Side-chain swaps in a minibinder against a Chitinophagaceae SUKH-1 protein

The starting design is a 66-residue, three-helix minibinder set against an SMI1/KNR4 family (SUKH-1) protein from Chitinophagaceae. No binding measurements stand behind this account, and every structure and outcome is computed.

Target sequence: MDKLSQIEWEDKILLPQIYKDFYRRCSRSIPAGLVGTDLRNYYPDLNKGAIELLEDDGAEIFLDSNDFVFMMHQGYMFWYFKADGNPDPIVFGYHENRLEPDNMGCFSNFIKEFL

Starting binder: PRFRDLSDEERRAAIRYFRRSMRAFSEAEKQEFLRRLEERVRRSGASNEEDIMDVKLEILEEMLAQ

This is the structural model for those sequences.
């Protein structure tokens, strides 16, 4: 079972194909703009890291079972989307101490700056 | 010991330690850390995340010692 299928099975979610393509692209090599950024390729549970950051900040943000954290930058930023069947979901970003997530636009547009 | 040789529990602890330490840095220190990381990865050609994590921890300890 490949890593993406394992994630979908264990978390009981269905990941959008555009995310799977991004994941596989990053498995070949880390784009220069993502050096130092934790990806699911090598960090299997980014949701726990994100929850810890939110708790440390005292943020009243709740990540439910459909919230999929796909990137975390060095412990003080993370990005997520709802794995709810939308083929091109909205990306939300969180930066430490901001206490509110930012809407970063749809996934397909968001990842263009890194590829 | 190298990150790849750690148990799963030890790896999680090292990652948490790294993340909490980075949060204690100023914005300038965060930028300097990233500059050092990008330079070392470029020079060494490190391409797997376990080796990159070892570099991250080395830079962190150097900066904490300053």
């Amino acid at each position: 079972m490949d890593k993406l299928s394992q994630i979908e099975w264990e978390d009981k979610i269905l990941l959008p194909q555009i995310y799977k393509d991004f994941y596989r692209r990053c498995s070949r090599s880390i784009p220069a703009g993502l050096v130092g950024t934790d990806l699911r390729n090598y960090y299997p549970d980014l949701n726990k890291g994100a929850i810890e950051l939110l708790e440390d900040d005292g943020a009243e943000i709740f990540l439910d079972s459909n919230d999929f954290v796909f990137m975390m930058h060095q412990g003080y930023m993370f990005w997520y989307f709802k794995a709810d069947g939308n083929p091109d979901p909205i990306v939300f970003g969180y930066h430490e101490n901001r206490l509110e997530p930012d809407n970063m636009g749809c996934f397909s547009n968001f990842i263009k700056e890194f590829l | 010991p190298r990150f790849r040789d750690l148990s799963d529990e030890e790896r999680r602890a090292a990652i948490r330690y790294f993340r909490r330490s980075m949060r204690a840095f100023s914005e300038a220190e965060k930028q300097e850390f990233l500059r050092r990381l990008e330079e070392r990865v470029r020079r060494s050609g490190a391409s797997n995340e376990e080796d990159i994590m070892d570099v991250k921890l080395e830079i962190l300890e150097e900066m904490l010692a300053q």

Binder helix 1 presents Arg16, Arg19, Arg20 and Arg23 to an acidic surface formed by target Asp38, Glu52 and Asp56. Helix 2 runs past target Glu96, Tyr76, His73 and Val35, and helix 3 meets the target loop that carries Ile30, Tyr42 and Tyr43. Each candidate is made from, and compared with, the baseline, meaning the best design so far. All swaps are in the binder.

The first candidate, Phe33Trp/Leu37Ile in helix 2, is strongly disfavored by the calculation. Phe33 only grazes target Gln74, while the larger tryptophan rests against both Gly36 and Gln74. Position 37 trades faint contact with those target residues for packing against Val35. Binder Glu49 and Lys56 also gain hydrogen bonds to target Tyr43, so the contacts do not explain the loss.

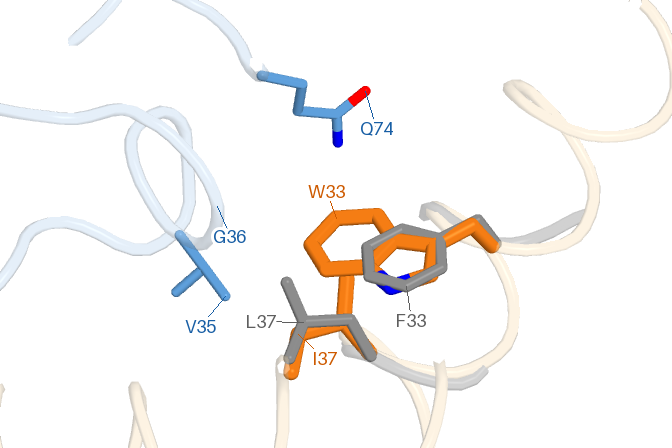
Phe33Trp/Leu37Ile near target Val35, Gly36 and Gln74, with old side chains in gray, new ones in orange and target residues in blue. These views use one predicted model apiece and draw its polar contacts as dashes; the discussion ignores those that don't recur across predictions.

With Lys30Gln in helix 2, predicted binding is greatly reduced. The lysine lies against target Tyr76 and forms a salt bridge with Glu96, whereas the glutamine variant cannot be placed reliably on the target. A shorter, neutral amide cannot make that ion pair, which suggests that charge and reach matter here.

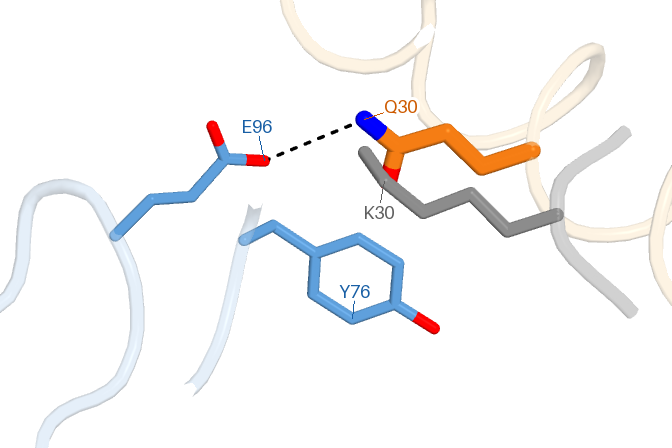
Lys30Gln with target Tyr76 and Glu96.

Ile15Val in helix 1 leaves predicted binding essentially unchanged. Valine is one carbon smaller but still meets target Tyr43. Binder Arg16 stops packing against target Glu52 at no evident cost, and the baseline stays as it is.

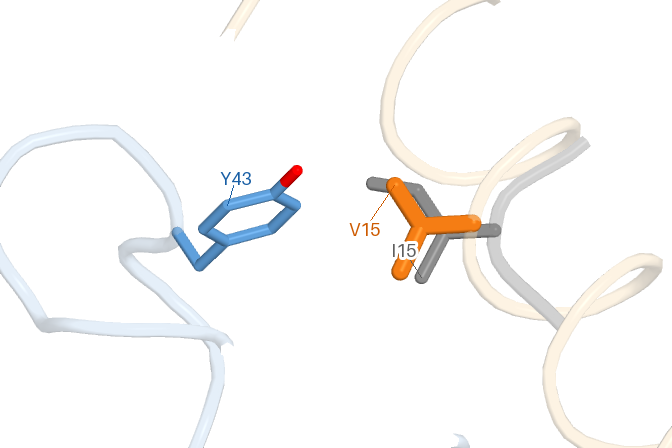
Ile15Val beside target Tyr43.

Next along the helix, Arg16Lys performs about as well as the baseline in silico. Arginine packs and pairs its charge with target Glu52, while lysine only brushes it, so this salt bridge appears to contribute little.

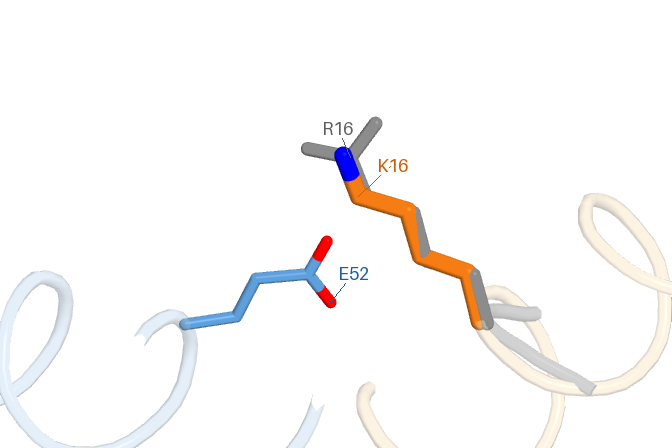
Arg16Lys beside target Glu52.

Phe18Trp/Leu34Arg, spanning helices 1 and 2, is predicted to bind much worse. Tryptophan keeps the contact with target Gln74, and arginine adds a hydrogen bond to target His73, where leucine simply packs. Binder Lys56 gains a hydrogen bond to target Tyr43, but binder Met22 leaves target Tyr76. The larger side chains may crowd this patch, though neither can be blamed alone.

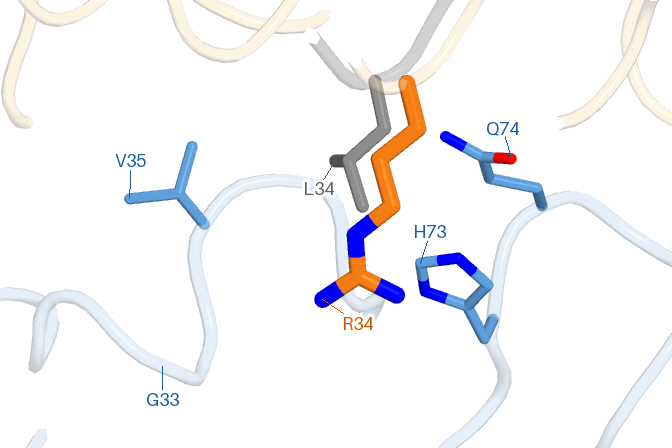
Leu34Arg among target Val35, His73 and Gln74.

The modelled interface deteriorates with Glu49Arg in helix 3. Glutamate fits against target Ile30, Tyr42 and Tyr43, of which arginine retains only Tyr42, and binder Arg23 also loses touch with target Gly75. The long, positive side chain seems a poorer match for this loop.

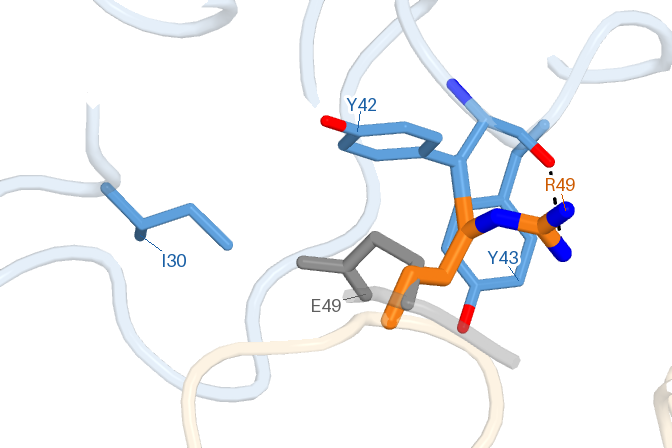
Glu49Arg with target Ile30, Tyr42 and Tyr43.

Arg23His in helix 1 underperforms in silico. Arginine stretches across target Leu53, Gly75 and Tyr76 and forms a salt bridge with Asp56. Histidine instead hydrogen-bonds to target Asp57 and Glu96. Its short, mostly neutral ring probably cannot replace arginine's combination of packing and charge.

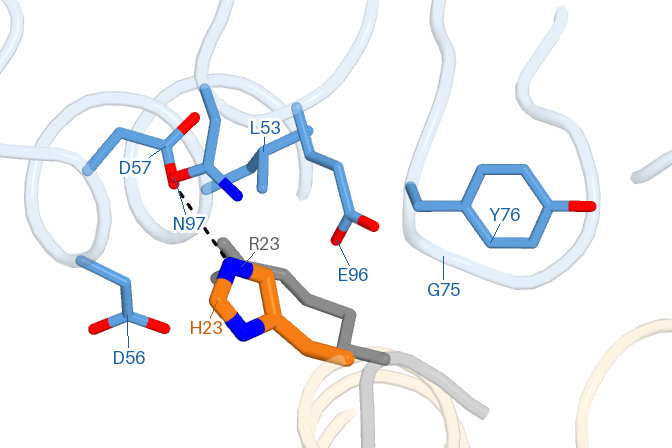
Arg23His with target Leu53, Asp56, Asp57, Tyr76 and Glu96.

The calculation has no real preference between Arg20His/Glu49Gln and the baseline. In helix 1, histidine gives up the salt bridges of Arg20 to target Glu52 and Asp56. Glutamine, close to glutamate in shape, preserves the packing against target Ile30, Tyr42 and Tyr43 and adds a hydrogen bond to Tyr43. Neither original charge looks essential in this design, although a loss and a gain could be cancelling.

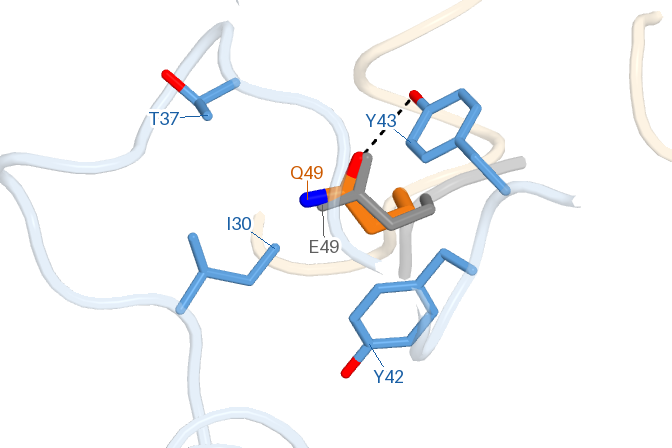
Glu49Gln with target Ile30, Thr37, Tyr42 and Tyr43.

Phe18Tyr/Arg19Gly in helix 1 sharply reduces predicted binding, and no trustworthy arrangement of the complex emerges. In the baseline, Phe18 leans on target Gln74, while Arg19 pairs with target Asp38 and lies over Met72 and Gly75. Glycine removes that side chain and tends to loosen helices, making it a plausible cause, but the tyrosine's effect is not separated from it.

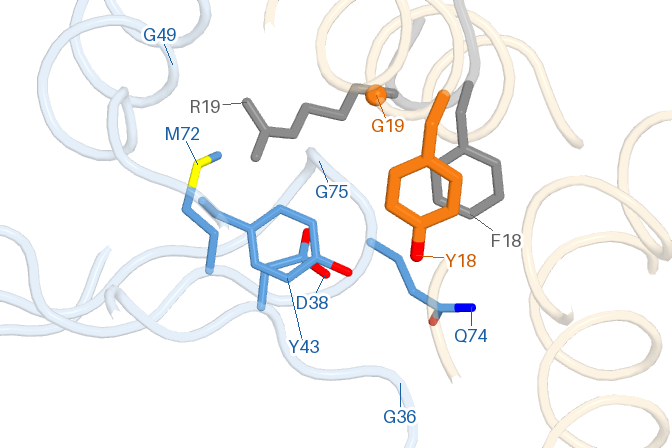
Phe18Tyr/Arg19Gly with target Asp38, Met72, Gln74 and Gly75.

Ile15Thr is predicted to bind about as well as the baseline. Threonine, branched like isoleucine but more polar, still rests on target Tyr43. Packing lapses between binder Arg16 and target Glu52, and between binder Lys56 and target Gly36, with little apparent consequence.

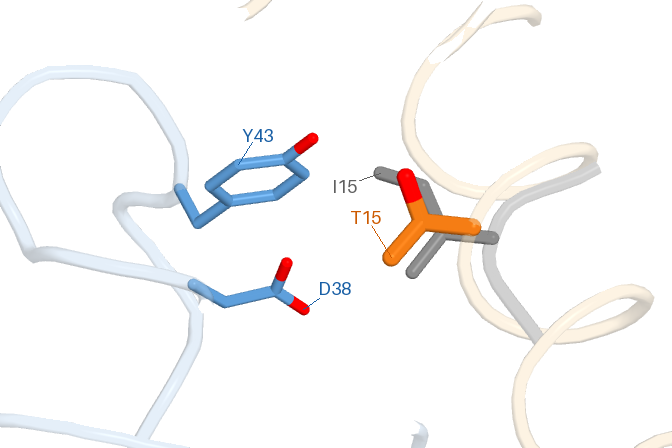
Ile15Thr near target Asp38 and Tyr43.

Met22Arg/Glu49Ile is heavily disfavored, and the binder's position on the target becomes uncertain. The candidate puts a charge where helix 1 methionine lies against target Gln74 and Tyr76, and a branched hydrocarbon where glutamate meets the target's Tyr42 loop. Either change could be responsible.

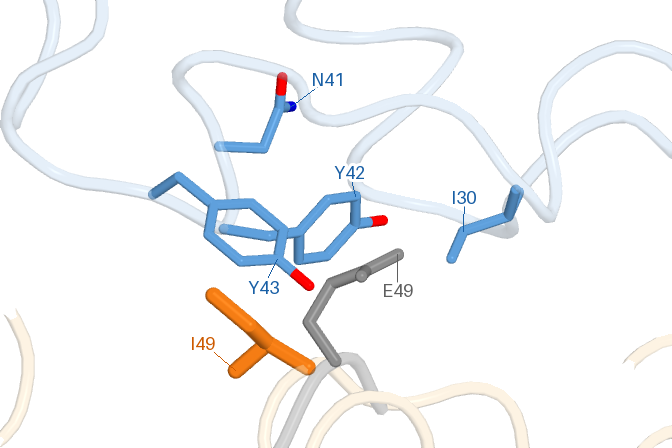
Glu49Ile with target Ile30, Asn41, Tyr42 and Tyr43.

With Ile15Val/Lys56Gln, predicted binding is improved, and both swaps enter the baseline. In helix 3, Lys56 touches target Gly36 and pairs with Asp38, whereas glutamine hydrogen-bonds to target Gln74. Position 15 moves from target Tyr43 to Tyr42. The binder appears to resettle: its Phe3 and Arg12 reach target Tyr42 and Tyr43 respectively, its Ser47 makes a backbone-to-backbone hydrogen bond with target Ile30, and its Glu49 now hydrogen-bonds to target Leu39 and Asn41. Since Ile15Val alone is neutral, Lys56Gln is the likely driver, possibly helped by the smaller valine.

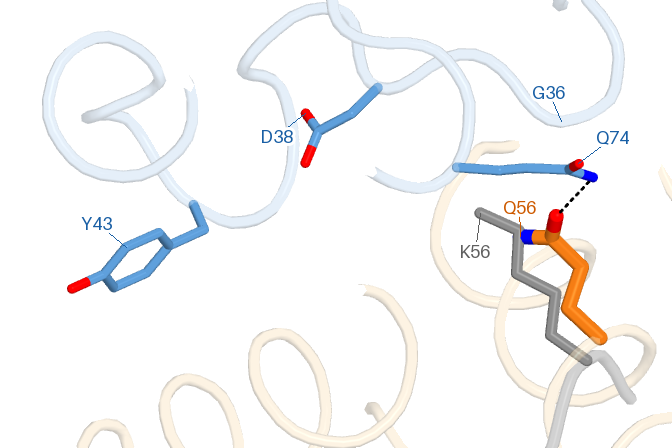
Lys56Gln with target Gly36, Asp38, Tyr43 and Gln74.

Against this new baseline, Arg16Pro/Glu49Tyr underperforms by a wide margin in silico. Proline loses the contact with target Glu52 and may distort helix 1. Tyrosine still touches target Ile30 and Tyr42 but lacks glutamate's hydrogen bonds to Leu39 and Asn41. The newly gained packing of binder Phe3 and Arg12 disappears too, along with the salt bridge from binder Arg20 to target Asp56. Both swaps may contribute.

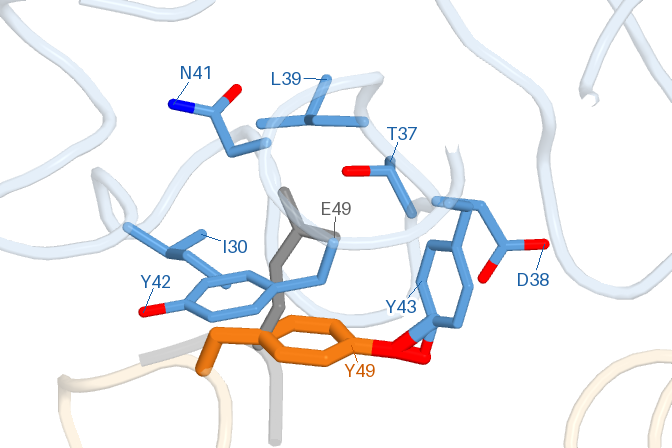
Glu49Tyr with target Ile30, Leu39, Asn41 and Tyr42.

Leu34Gln in helix 2 is favored by the calculation and is carried forward. Leu34 touches target His73 in the starting design but has no consistent partner in the baseline. Glutamine hydrogen-bonds to target His73, Gln74 and the backbone of Val35. An amide can both donate and accept hydrogen bonds, which probably suits this polar spot and outweighs the lost contact between binder Met53 and target Tyr42.

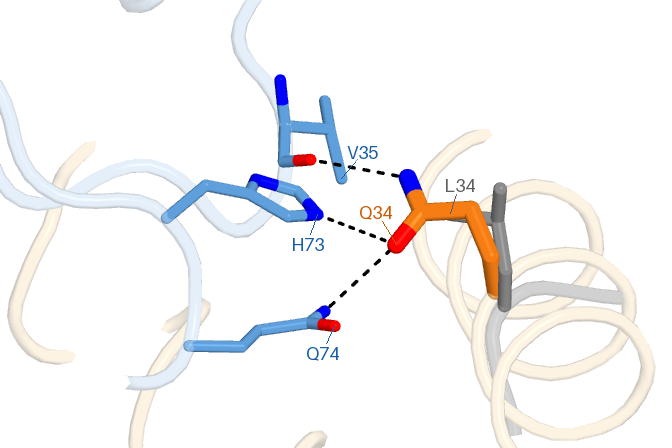
Leu34Gln among target Val35, His73 and Gln74.

Arg23Glu/Gln34Phe is predicted to bind far worse and yields no dependable placement. In the baseline, Arg23 now forms salt bridges with target Asp56, Asp57 and Glu96, so glutamate would face like charges. Phenylalanine, meanwhile, cannot supply the side-chain hydrogen bonds of Gln34. Each is a plausible cause.

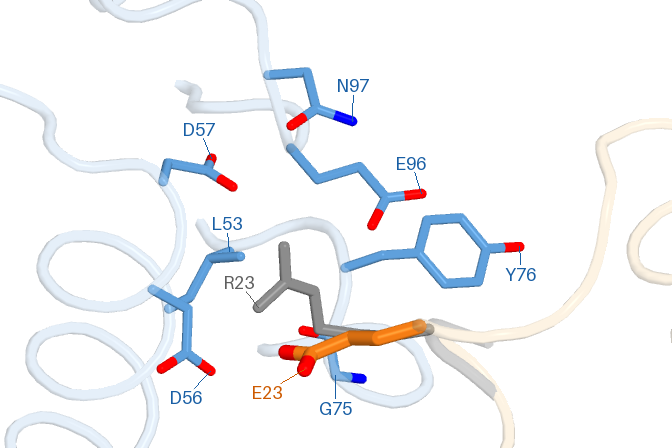
Arg23Glu, laid onto the earlier design's pose, with target Asp56, Asp57 and Glu96.

For Arg23Ile/Glu49Tyr, the modelled interface deteriorates severely. Isoleucine keeps only the contact with target Gly75 and offers the acidic cluster no charge. Tyrosine hydrogen-bonds to target Asp38 and touches Tyr42, but abandons Ile30, Leu39 and Asn41, while binder Glu50 stops packing against target Tyr42. Both sites lose contacts, so the cost cannot be assigned to one.

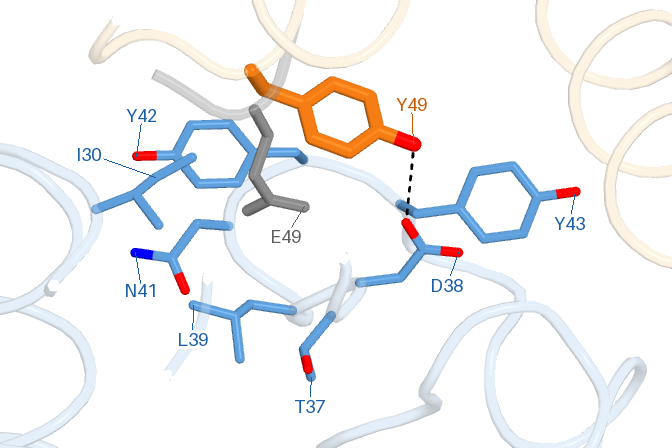
Glu49Tyr with target Ile30, Asp38, Asn41 and Tyr42.

The single swap Arg19Phe greatly reduces predicted binding. The ring packs broadly against target Asp38, Met72, Gln74 and Gly75, but the salt bridge to Asp38 is gone. Binder Gln34 and Glu49 also lose hydrogen bonds, to target His73 and the Asn41 backbone respectively, and a new salt bridge from binder Arg12 to target Asp45 does not compensate. Covering a carboxylate without pairing its charge is probably costly, especially with binder Lys56 already replaced.

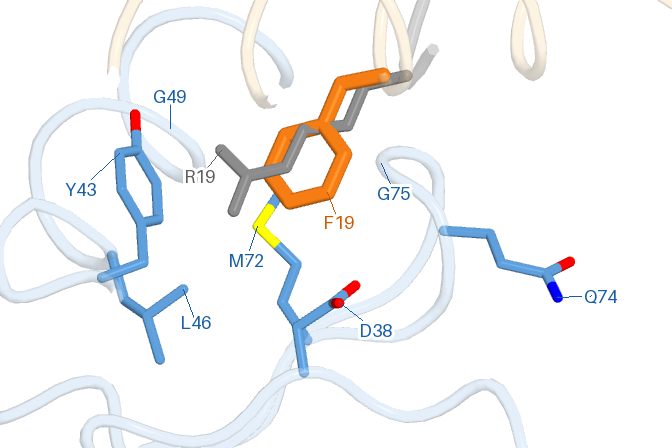
Arg19Phe with target Asp38, Met72, Gln74 and Gly75.

Arg23His/Glu49Ser is disfavored by the calculation. Histidine touches target Leu53 and Glu96 and hydrogen-bonds to Asp57, but makes none of arginine's salt bridges. The short serine reaches only target Tyr42, and binder Ser47 and Ile52 come away from target Ile30. Arg23His is also unfavorable alone in the starting design, so serine's share is unclear.

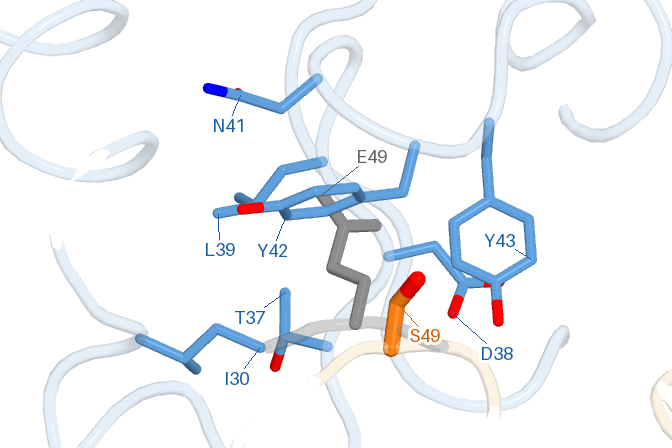
Glu49Ser with target Ile30, Leu39, Asn41 and Tyr42.

The best design overall is Ile15Val/Leu34Gln/Lys56Gln. It is predicted to bind much better than the starting design, and its interface is modelled with confidence.

Final binder: PRFRDLSDEERRAAVRYFRRSMRAFSEAEKQEFQRRLEERVRRSGASNEEDIMDVQLEILEEMLAQ

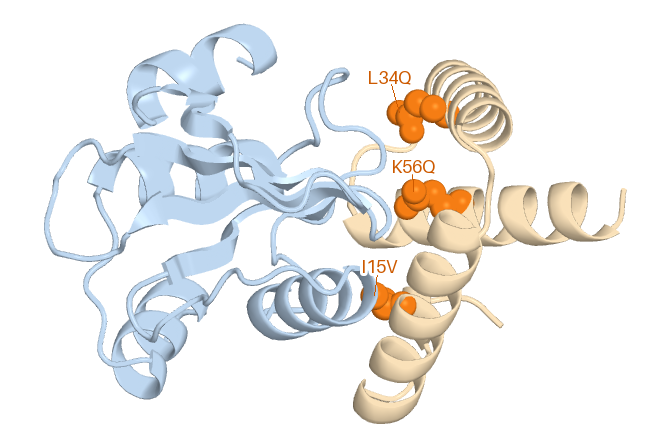
The whole final complex, with the target in pale blue, the binder in pale orange and the side chains that differ from the start as orange spheres.

Against this target, the predictions favor long, positive side chains that both pack and pair with acids: binder Arg19 at target Asp38, Arg23 at the target's Asp56, Asp57 and Glu96 cluster, and Lys30 at target Tyr76 and Glu96. A single swap away from each reduces predicted binding. Other helix 1 positions look more forgiving, at least in the starting design, which tolerates valine or threonine at 15, lysine at 16 and, alongside Glu49Gln, histidine at 20.

Around target His73 and Gln74, the predictions favor neutral hydrogen bonding from glutamines at binder positions 34 and 56, with Phe18, Met22, Phe33 and Leu37 retained for nearby packing. At binder position 49 they favor the shape and polarity of glutamate against the target's Tyr42 loop, with glutamine tolerated in the starting design and arginine disfavored. Tryptophan at 18 or 33, tyrosine at 49, and glycine or proline in helix 1 are best avoided, though that evidence comes only from paired swaps. Extra packing does not by itself improve predicted binding, particularly when it leaves target Asp38 without a charged partner.